# Mutating an antibody Fv against a RanBD1 domain

The starting design was an antibody Fv modeled against the strands and adjoining loops of the RanBD1 domain of bovine Ran-specific GTPase-activating protein. All structures and outcomes here came from computation, and none was measured in an assay.

Target: QFEPIVSLPEQEIKTLEEDEEELFKMRAKLFRFASENDLPEWKERGTGDVKLLKHKEKGTIRLLMRRDKTLKICANHYITPMMELKPNAGSDRAWVWNTHADFADECPKQELLAIRFLNAENAQKFKTKFEECRKEIEE

Starting design: VH: QVQLQESGPGLVKPSQTLSLTCSFSGFSLSTKGSAVGWIRQPSGKGLEWLAHIFWNDDKLYNPSLKSRLTISKDTSKNQVSLKITSVTAADTAVYFCARSRGYSGIMESWGQGTLVTVSS VL: DIQMTQSTSSLSASVGDRVTITCRASQSINGWLNWYQQKPGKAVKLLIYWASRLYSGVPSRFSGSGSGTDYTLTISSLQQEDFATYFCQQGSLDTYTFGQGTKLEIK

Structure prediction before any mutation:
């Protein structure tokens, strides 16, 4: 029995990724720290591919992540020199960082984000590339 | 009212697989953010977290035991199961299940526990 | 892996005393720290979550504080029913870890 192929519409949709070079892509789960209720918690924000994208002309680098199936953006922000990936305590496969302006929603939001990978090797590959990008922007 | 009850075999021989079931009421694992976990306590010792399972079928395991643990759920029956393979005397403990919400590991409601003894 | 250390395994006190129980994380956990009470023959009870938030139905004599790696549970005026074992526990997106426990006994 063959598996059905999920076919995305073949439409020319402006994703802005056409002007960007893909530096990194990896499957991950994204969390957002939520303190709106009496019970602060990490809420799942999306599962899919996280990408690091460099603009071919501007040289800016952003982190972009889309959810599986819906392809809705769940993270979208520039890499800045001040960003620092910190381990999620007790995990060797999850990173935490702050962003001042994530554009996944209609308005930019300051977010505390966490990302968890399949395993420690994948998490380390992401950290290495993220740090390379951060240092490149710092220059 | 949230209630959780563990059930297990009581006695298991070394090298066999230990199977545990948590039956619960007063909440559903179909609710977004809902989770159930397993914790054990050997006699006279502290608590050791084993595994968690979430409404979206995401799973977390204690890394020192991960190769021996399998957690699963049956949402329609309000049950969560844990299997521990290749048991030894070190697996003798009281086993608890607990309800939590979110990924912070806040374990709001606990069952009373079930004793499992590993002996030949 | 993160380790949670409760340096005092047993503590003796009298009814009416102010009691402080400490918990140290091997690395910063940014306040992701819960406290539990365990009595023989009873279900474990959540007391404090997110370092300092009092869980519903828990008496106000219990409080929690701390940040970074150092956390405390305080009982402001000890009652007879408070003699129990107390555990701290950290939560991450991947793993949860309990301290070894501190048994609070009658002096």
């Amino acid at each position: 029995q063959f598996e059905p192929i999920v076919s995305l519409p073949e439409q020319e949709i402006k994703t802005l990724e056409e002007d960007e070079e893909e530096l990194f892509k990896m499957r991950a789960k994204l969390f957002r720290f939520a303190s709106e209720n009496d019970l602060p918690e990490w809420k799942e924000r999306g599962t899919g591919d996280v990408k690091l994208l460099k603009h071919k002309e501007k040289g800016t680098i952003r982190l972009l992540m889309r959810r599986d199936k819906t392809l809705k953006i769940c993270a979208n922000h520039y890499i800045t020199p001040m960003m620092e990936l910190k381990p999620n305590a007790g995990s060797d496969r999850a990173w935490v960082w702050n962003t001042h302006a994530d554009f996944a929603d209609e308005c930019p939001k300051q977010e505390l984000l966490a990302i968890r990978f399949l395993n420690a090797e994948n998490a380390q590959k992401f950290k290495t590339k993220f740090e390379e990008c951060r240092k490149e922007i710092e220059e | 009212q949230v209630q959780l009850q563990e059930s297990g075999p009581g006695l298991v021989k070394p090298s066999q697989t230990l199977s545990l079931t948590c039956s619960f009421s007063g909440f559903s694992l179909s609710t977004k953010g809902s989770a159930v976990g397993w914790i054990r306590q050997p006699s006279g010792k502290g608590l050791e977290w084993l595994a968690h399972i979430f409404w979206n079928d995401d799973k977390l395991y204690n890394p020192s035991l991960k190769s021996r643990l399998t957690i699963s759920k049956d949402t329609s029956k309000n049950q969560v199961s844990l299997k521990i393979t290749s048991v030894t005397a070190a697996d003798t403990a009281v086993y608890f299940c607990a309800r939590s919400r979110g990924y912070s590991g806040i374990m709001e409601s606990w069952g009373q526990g079930t004793l499992v003894t590993v002996s030949s | 892996d993160i380790q949670m250390t409760q340096s005092t395994s047993s503590l003796s006190a009298s009814v009416g005393d102010r009691v402080t129980i400490t918990c140290r994380a091997s690395q910063s956990i940014n306040g992701w720290l819960n406290w539990y009470q365990q009595k023989p023959g009873k279900a474990v009870k959540l007391l404090i979550y997110w370092a300092s938030r009092l869980y519903s139905g828990v008496p106000s004599r219990f409080s929690g504080s701390g940040s970074g790696t150092d956390y405390t549970l305080t009982i402001s005026s000890l009652q007879q029913e408070d003699f129990a074992t107390y555990f701290c526990q950290q939560g991450s997106l991947d793993t949860y870890t309990f301290g070894q426990g501190t048994k609070l006994e009658i002096k």

Binder residues carry HC (heavy chain) or LC (light chain), and all others belong to the target. Numbering is sequential along each chain, without an antibody scheme.

LC Leu93 lay against target Phe31, Trp42 and Asn88, with HC Tyr103 also on Phe31. LC Trp32, LC Tyr49 and LC Trp50 covered Phe33 and the stretch from Leu39 to Trp42. Salt bridges joined HC Asp58 to Arg116 and LC Asp94 to Arg93. Each mutant was compared with the baseline, meaning the best design up to that point.

## 1. LC L93H

If tested, LC L93H should come out far behind the starting design. The CDR-L3 leucine had rested on target Phe31 and Trp42, and a more polar imidazole may suit that aromatic patch poorly. The mutant could not be placed reliably, so its contacts were unknown. Leucine stayed.

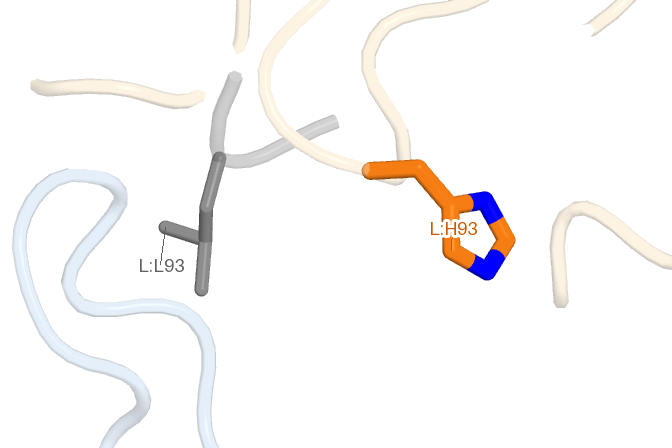
LC L93H with the old binder laid onto the new pose, the old side chain gray and the new orange; target residues, blue in close-ups, are too distant to appear here. Dashes in these pictures mark polar contacts in a single prediction; a bond that most other predictions lack is treated as absent in the text.

## 2. LC L93I

Per the model, LC L93I probably enhanced recognition slightly, and it became the baseline. Isoleucine kept the packing on target Phe31 and Trp42 and the backbone hydrogen bonds to Asn88 and Arg116, while trading packing on Asn88 for Ala94 and Ala114. Those more apolar neighbors may explain the small gain, although LC Trp32 lost contact with Phe33 and Glu41.

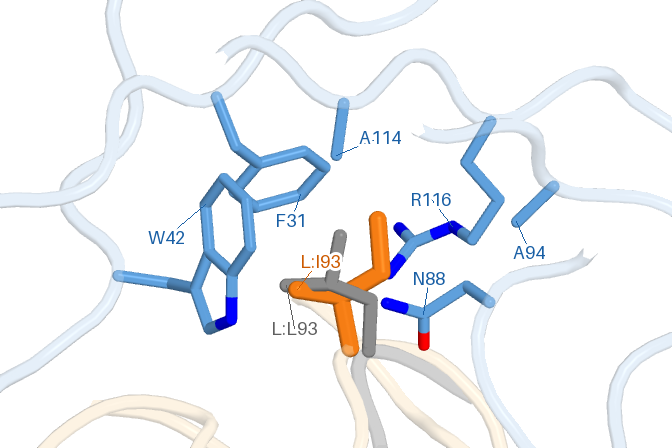
LC L93I among target Phe31, Trp42, Asn88, Ala94, Ala114 and Arg116.

## 3. HC K32R, HC F54Y and LC Y55Q

The variant combining HC K32R, HC F54Y and LC Y55Q was predicted to perform on par with the baseline. None of the original residues had a steady hold on the target, and afterward only HC Arg32 grazed it, at Glu44. HC Asn56 lost its hydrogen bond to that glutamate. These positions seemed peripheral, and the mutations were dropped.

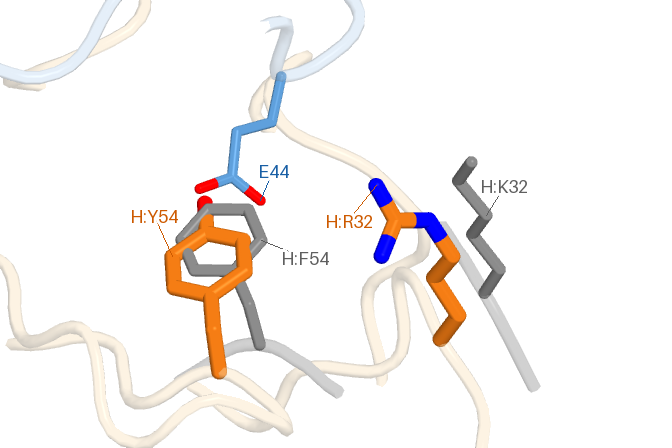
HC K32R and HC F54Y with target Glu44.

## 4. LC N30Y

When LC N30Y was modeled, the complex was destabilized. The CDR-L1 asparagine had made no lasting contact, whereas tyrosine reached out to hydrogen-bond with target Lys86. However, LC Trp50 and LC Thr95 lost their bonds to the backbones of Pro40 and Gly90, respectively. Accommodating the ring may have cost more than the new bond returned, and asparagine stayed.

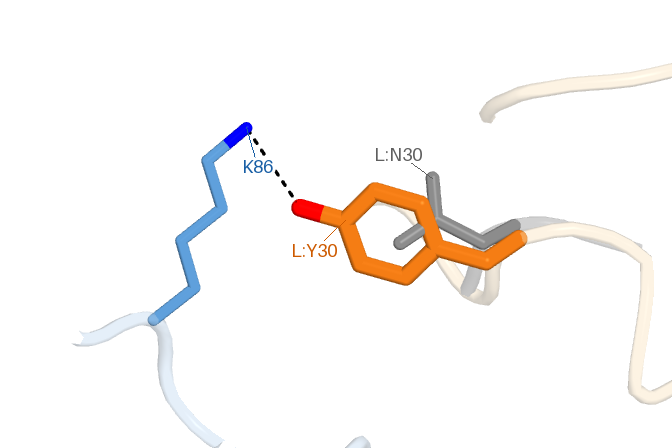
LC N30Y with target Lys86.

## 5. LC I29V

With LC I29V applied, predicted binding persisted about unchanged. This CDR-L1 isoleucine had rested on target Ala89, which valine, one carbon smaller, only brushed. HC Tyr103 gained a backbone hydrogen bond with Trp42, while LC Trp50 lost its bond to Pro40. The shifts may have canceled out, and the baseline stood.

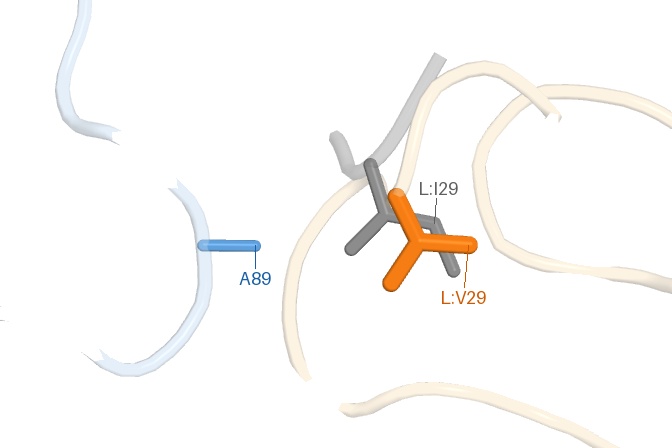
LC I29V beside target Ala89.

## 6. LC R53M

Carrying LC R53M, the binder was expected to bind about as before. The CDR-L2 arginine had lain against target Pro40, while methionine merely skimmed Asp38. New hydrogen bonds from HC Ser104 and LC Gln27 to the target backbone may have offset the losses here and elsewhere. The mutation was not kept.

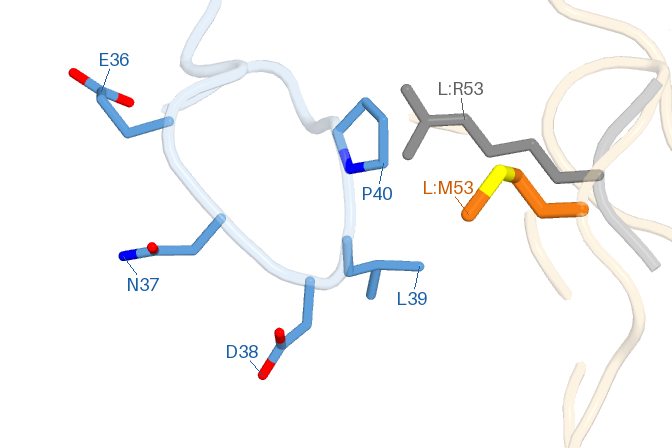
LC R53M alongside target Glu36 through Pro40.

## 7. LC T95V

In a test, LC T95V should come out ahead of the baseline. The CDR-L3 threonine had hydrogen-bonded to the backbone of target Gly90, and valine packed against that glycine instead. Replacing a hydroxyl with a methyl preserves the branched shape and lowers the cost of shedding water, which plausibly helped. LC Trp32 also regained Phe33, though LC Ile93 lost its backbone bond to Asn88. Valine was carried forward.

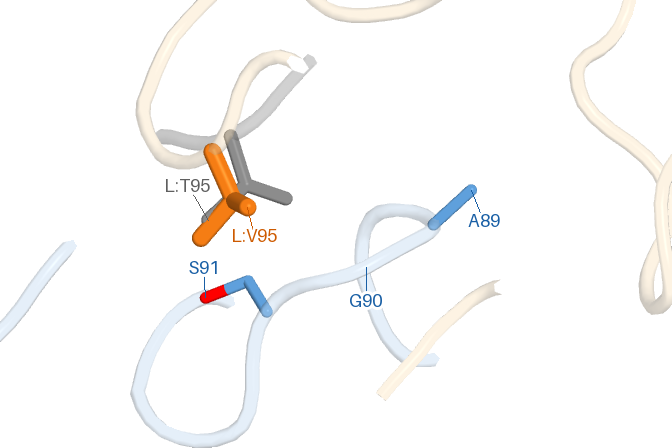
LC T95V with target Ala89, Gly90 and Ser91.

## 8. HC Y103H

According to the model, HC Y103H probably impaired recognition. The CDR-H3 tyrosine had by now spanned target Phe31 and Trp42, but histidine reached only Phe31. A smaller, more polar ring likely covered this aromatic surface less well. Tyrosine stayed.

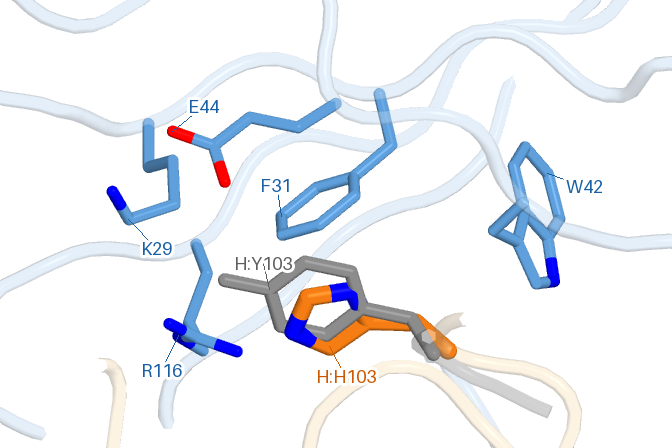
HC Y103H with target Lys29, Phe31, Trp42, Glu44 and Arg116.

## 9. LC I29V

On the baseline containing LC Val95, the LC I29V variant was predicted to perform better, and it was kept. Both isoleucine and valine sat against target Ala89, so the contacts did not explain the gain. The same mutation had been neutral before LC T95V, suggesting that these positions, which met adjacent target residues, influenced each other.

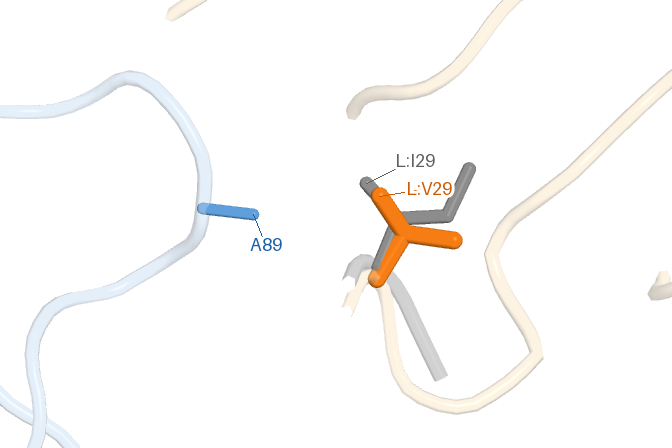
LC I29V next to target Ala89.

## 10. HC D58E, LC R53I and LC Q90F

When HC D58E, LC R53I and LC Q90F were modeled together, the complex was greatly destabilized. HC Glu58 preserved the salt bridge to target Arg116 but lost contact with Lys29. LC Ile53 stayed on Pro40 without arginine's hydrogen bond to the Asp38 backbone. LC Phe90 pressed on Ala89, which glutamine had only grazed, and HC Tyr103 came away from Trp42. No single mutation could be blamed, and all were discarded.

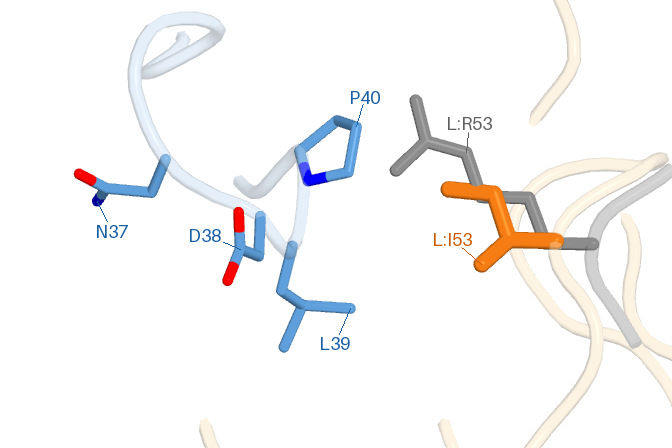
LC R53I with target Asn37, Asp38, Leu39 and Pro40.

## 11. LC Q90L

With LC Q90L applied, predicted binding weakened sharply. Leucine made fuller contact with target Ala89 than glutamine had, but LC Trp32 lost Phe33 and Pro40, and LC Gln27 lost its bond to the Gly90 backbone. Glutamine here often supports the shape of CDR-L3 through internal hydrogen bonds, which neither leucine nor the earlier phenylalanine could supply. That may explain the cost, and glutamine stayed.

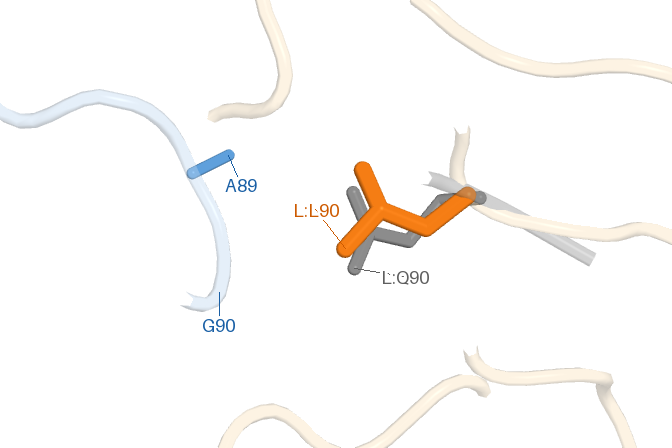
LC Q90L with target Ala89 and Gly90.

## 12. HC E108F, LC G31N and LC I93L

Given HC E108F, LC G31N and LC I93L, the binder was expected to bind slightly more readily, and all three were kept. HC Phe108 brushed target Leu39, where glutamate had made no steady contact, while LC position 31 remained off the interface. The restored LC Leu93 held Phe31, Trp42 and the backbone bond to Arg116, but lacked isoleucine's contact with Asn88.

Target Asp38 gained a salt bridge from LC Arg53 and a hydrogen bond from LC Tyr49. The benefit may therefore have been indirect, and it could not be assigned to one mutation.

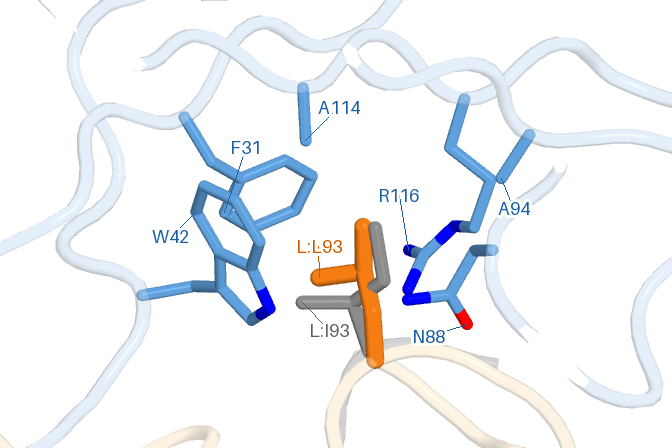
LC I93L among target Phe31, Trp42, Asn88, Ala94, Ala114 and Arg116.

## 13. LC R53N, LC L93W and LC V95H

If tested together, LC R53N, LC L93W and LC V95H should fall far behind the baseline. The old residues had supplied the salt bridge to target Asp38 and packing on Phe31, Trp42 and Gly90. No trustworthy arrangement emerged for the mutant, so lost charge and crowding by the larger rings were only plausible causes. The baseline stood.

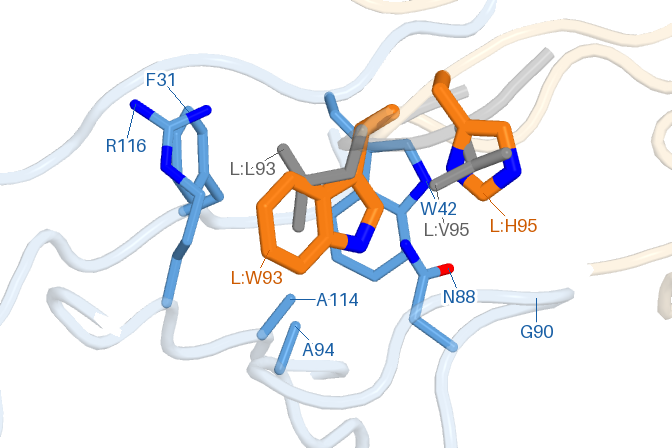
LC L93W and LC V95H with target residues including Phe31, Trp42, Asn88 and Gly90.

## 14. HC G102H

Per the model, HC G102H probably left recognition intact. The CDR-H3 glycine had scarcely reached target Glu41, whereas histidine lay against Glu41 and Lys43. Meanwhile, the hydrogen bonds from HC Asn56 to Glu44 and from LC Tyr49 to Asp38 disappeared. There seemed to be room for a side chain but no net benefit, and glycine stayed.

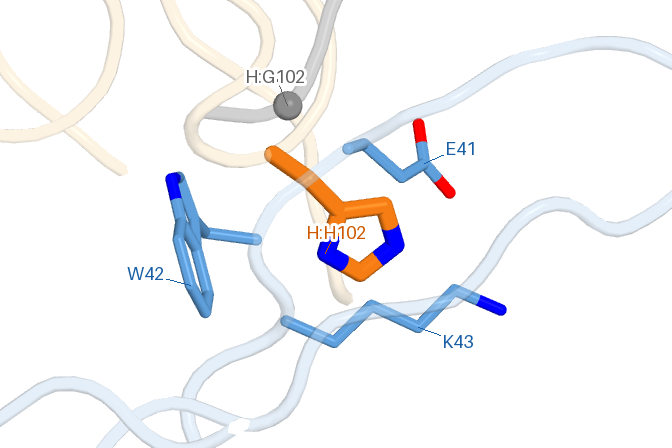
HC G102H with target Glu41, Trp42 and Lys43.

## 15. HC Y103V

The HC Y103V variant was predicted to perform slightly worse than the baseline and was dropped. Valine kept target Phe31 but lost both the packing and the backbone hydrogen bond with Trp42. A new salt bridge from HC Arg101 to Glu41 and a bond from HC Ser104 to the Trp42 backbone may have softened the loss.

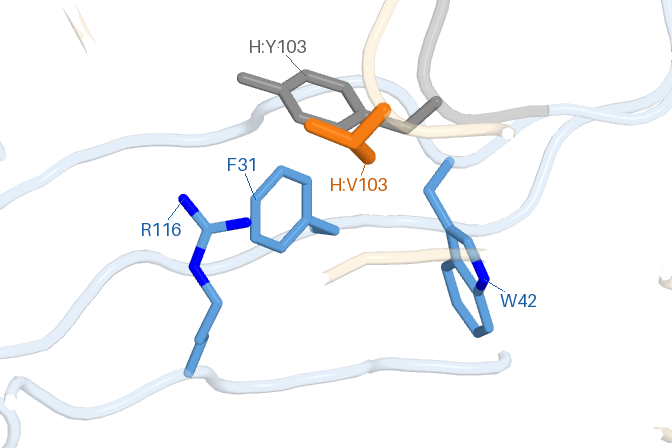
HC Y103V with target Phe31, Trp42 and Arg116.

## The final design and what the target favored

The best design was mutant 12, which differed from the start by HC E108F, LC I29V, LC G31N and LC T95V. It was predicted to bind far better than the starting design, with a confidently modeled interface.

Final design: VH: QVQLQESGPGLVKPSQTLSLTCSFSGFSLSTKGSAVGWIRQPSGKGLEWLAHIFWNDDKLYNPSLKSRLTISKDTSKNQVSLKITSVTAADTAVYFCARSRGYSGIMFSWGQGTLVTVSS VL: DIQMTQSTSSLSASVGDRVTITCRASQSVNNWLNWYQQKPGKAVKLLIYWASRLYSGVPSRFSGSGSGTDYTLTISSLQQEDFATYFCQQGSLDVYTFGQGTKLEIK

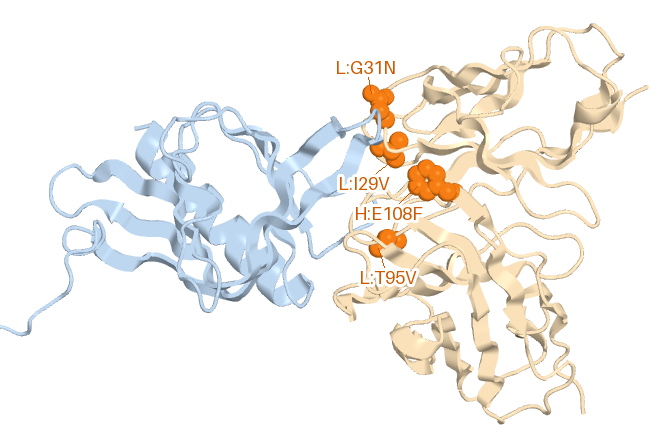
The final complex, with the target pale blue, the binder pale orange and side chains that differ from the start as orange spheres.

The predictions favored covering target Phe31 and Trp42 with a medium aliphatic residue, leucine or isoleucine, at LC 93 and a tyrosine at HC 103 large enough to reach both rings. Beside the Ala89 and Gly90 loop they favored compact apolar side chains: valine at LC 95 and, with that in place, valine at LC 29.

Around this core, LC Trp32 and LC Trp50 covered Phe33 and Pro40, while HC Asp58, LC Asp94 and LC Arg53 paired with Arg116, Arg93 and Asp38, respectively. Of these, only LC Arg53 was mutated alone, and methionine was tolerated on an earlier baseline, so the need for each remained unproven.

The predictions argued against histidine at LC 93, possibly tryptophan there too, smaller residues at HC 103, tyrosine at LC 30 and hydrophobic replacements for LC Gln90. They favored small changes that preserved the existing fit over larger side chains that gained a contact while disturbing others.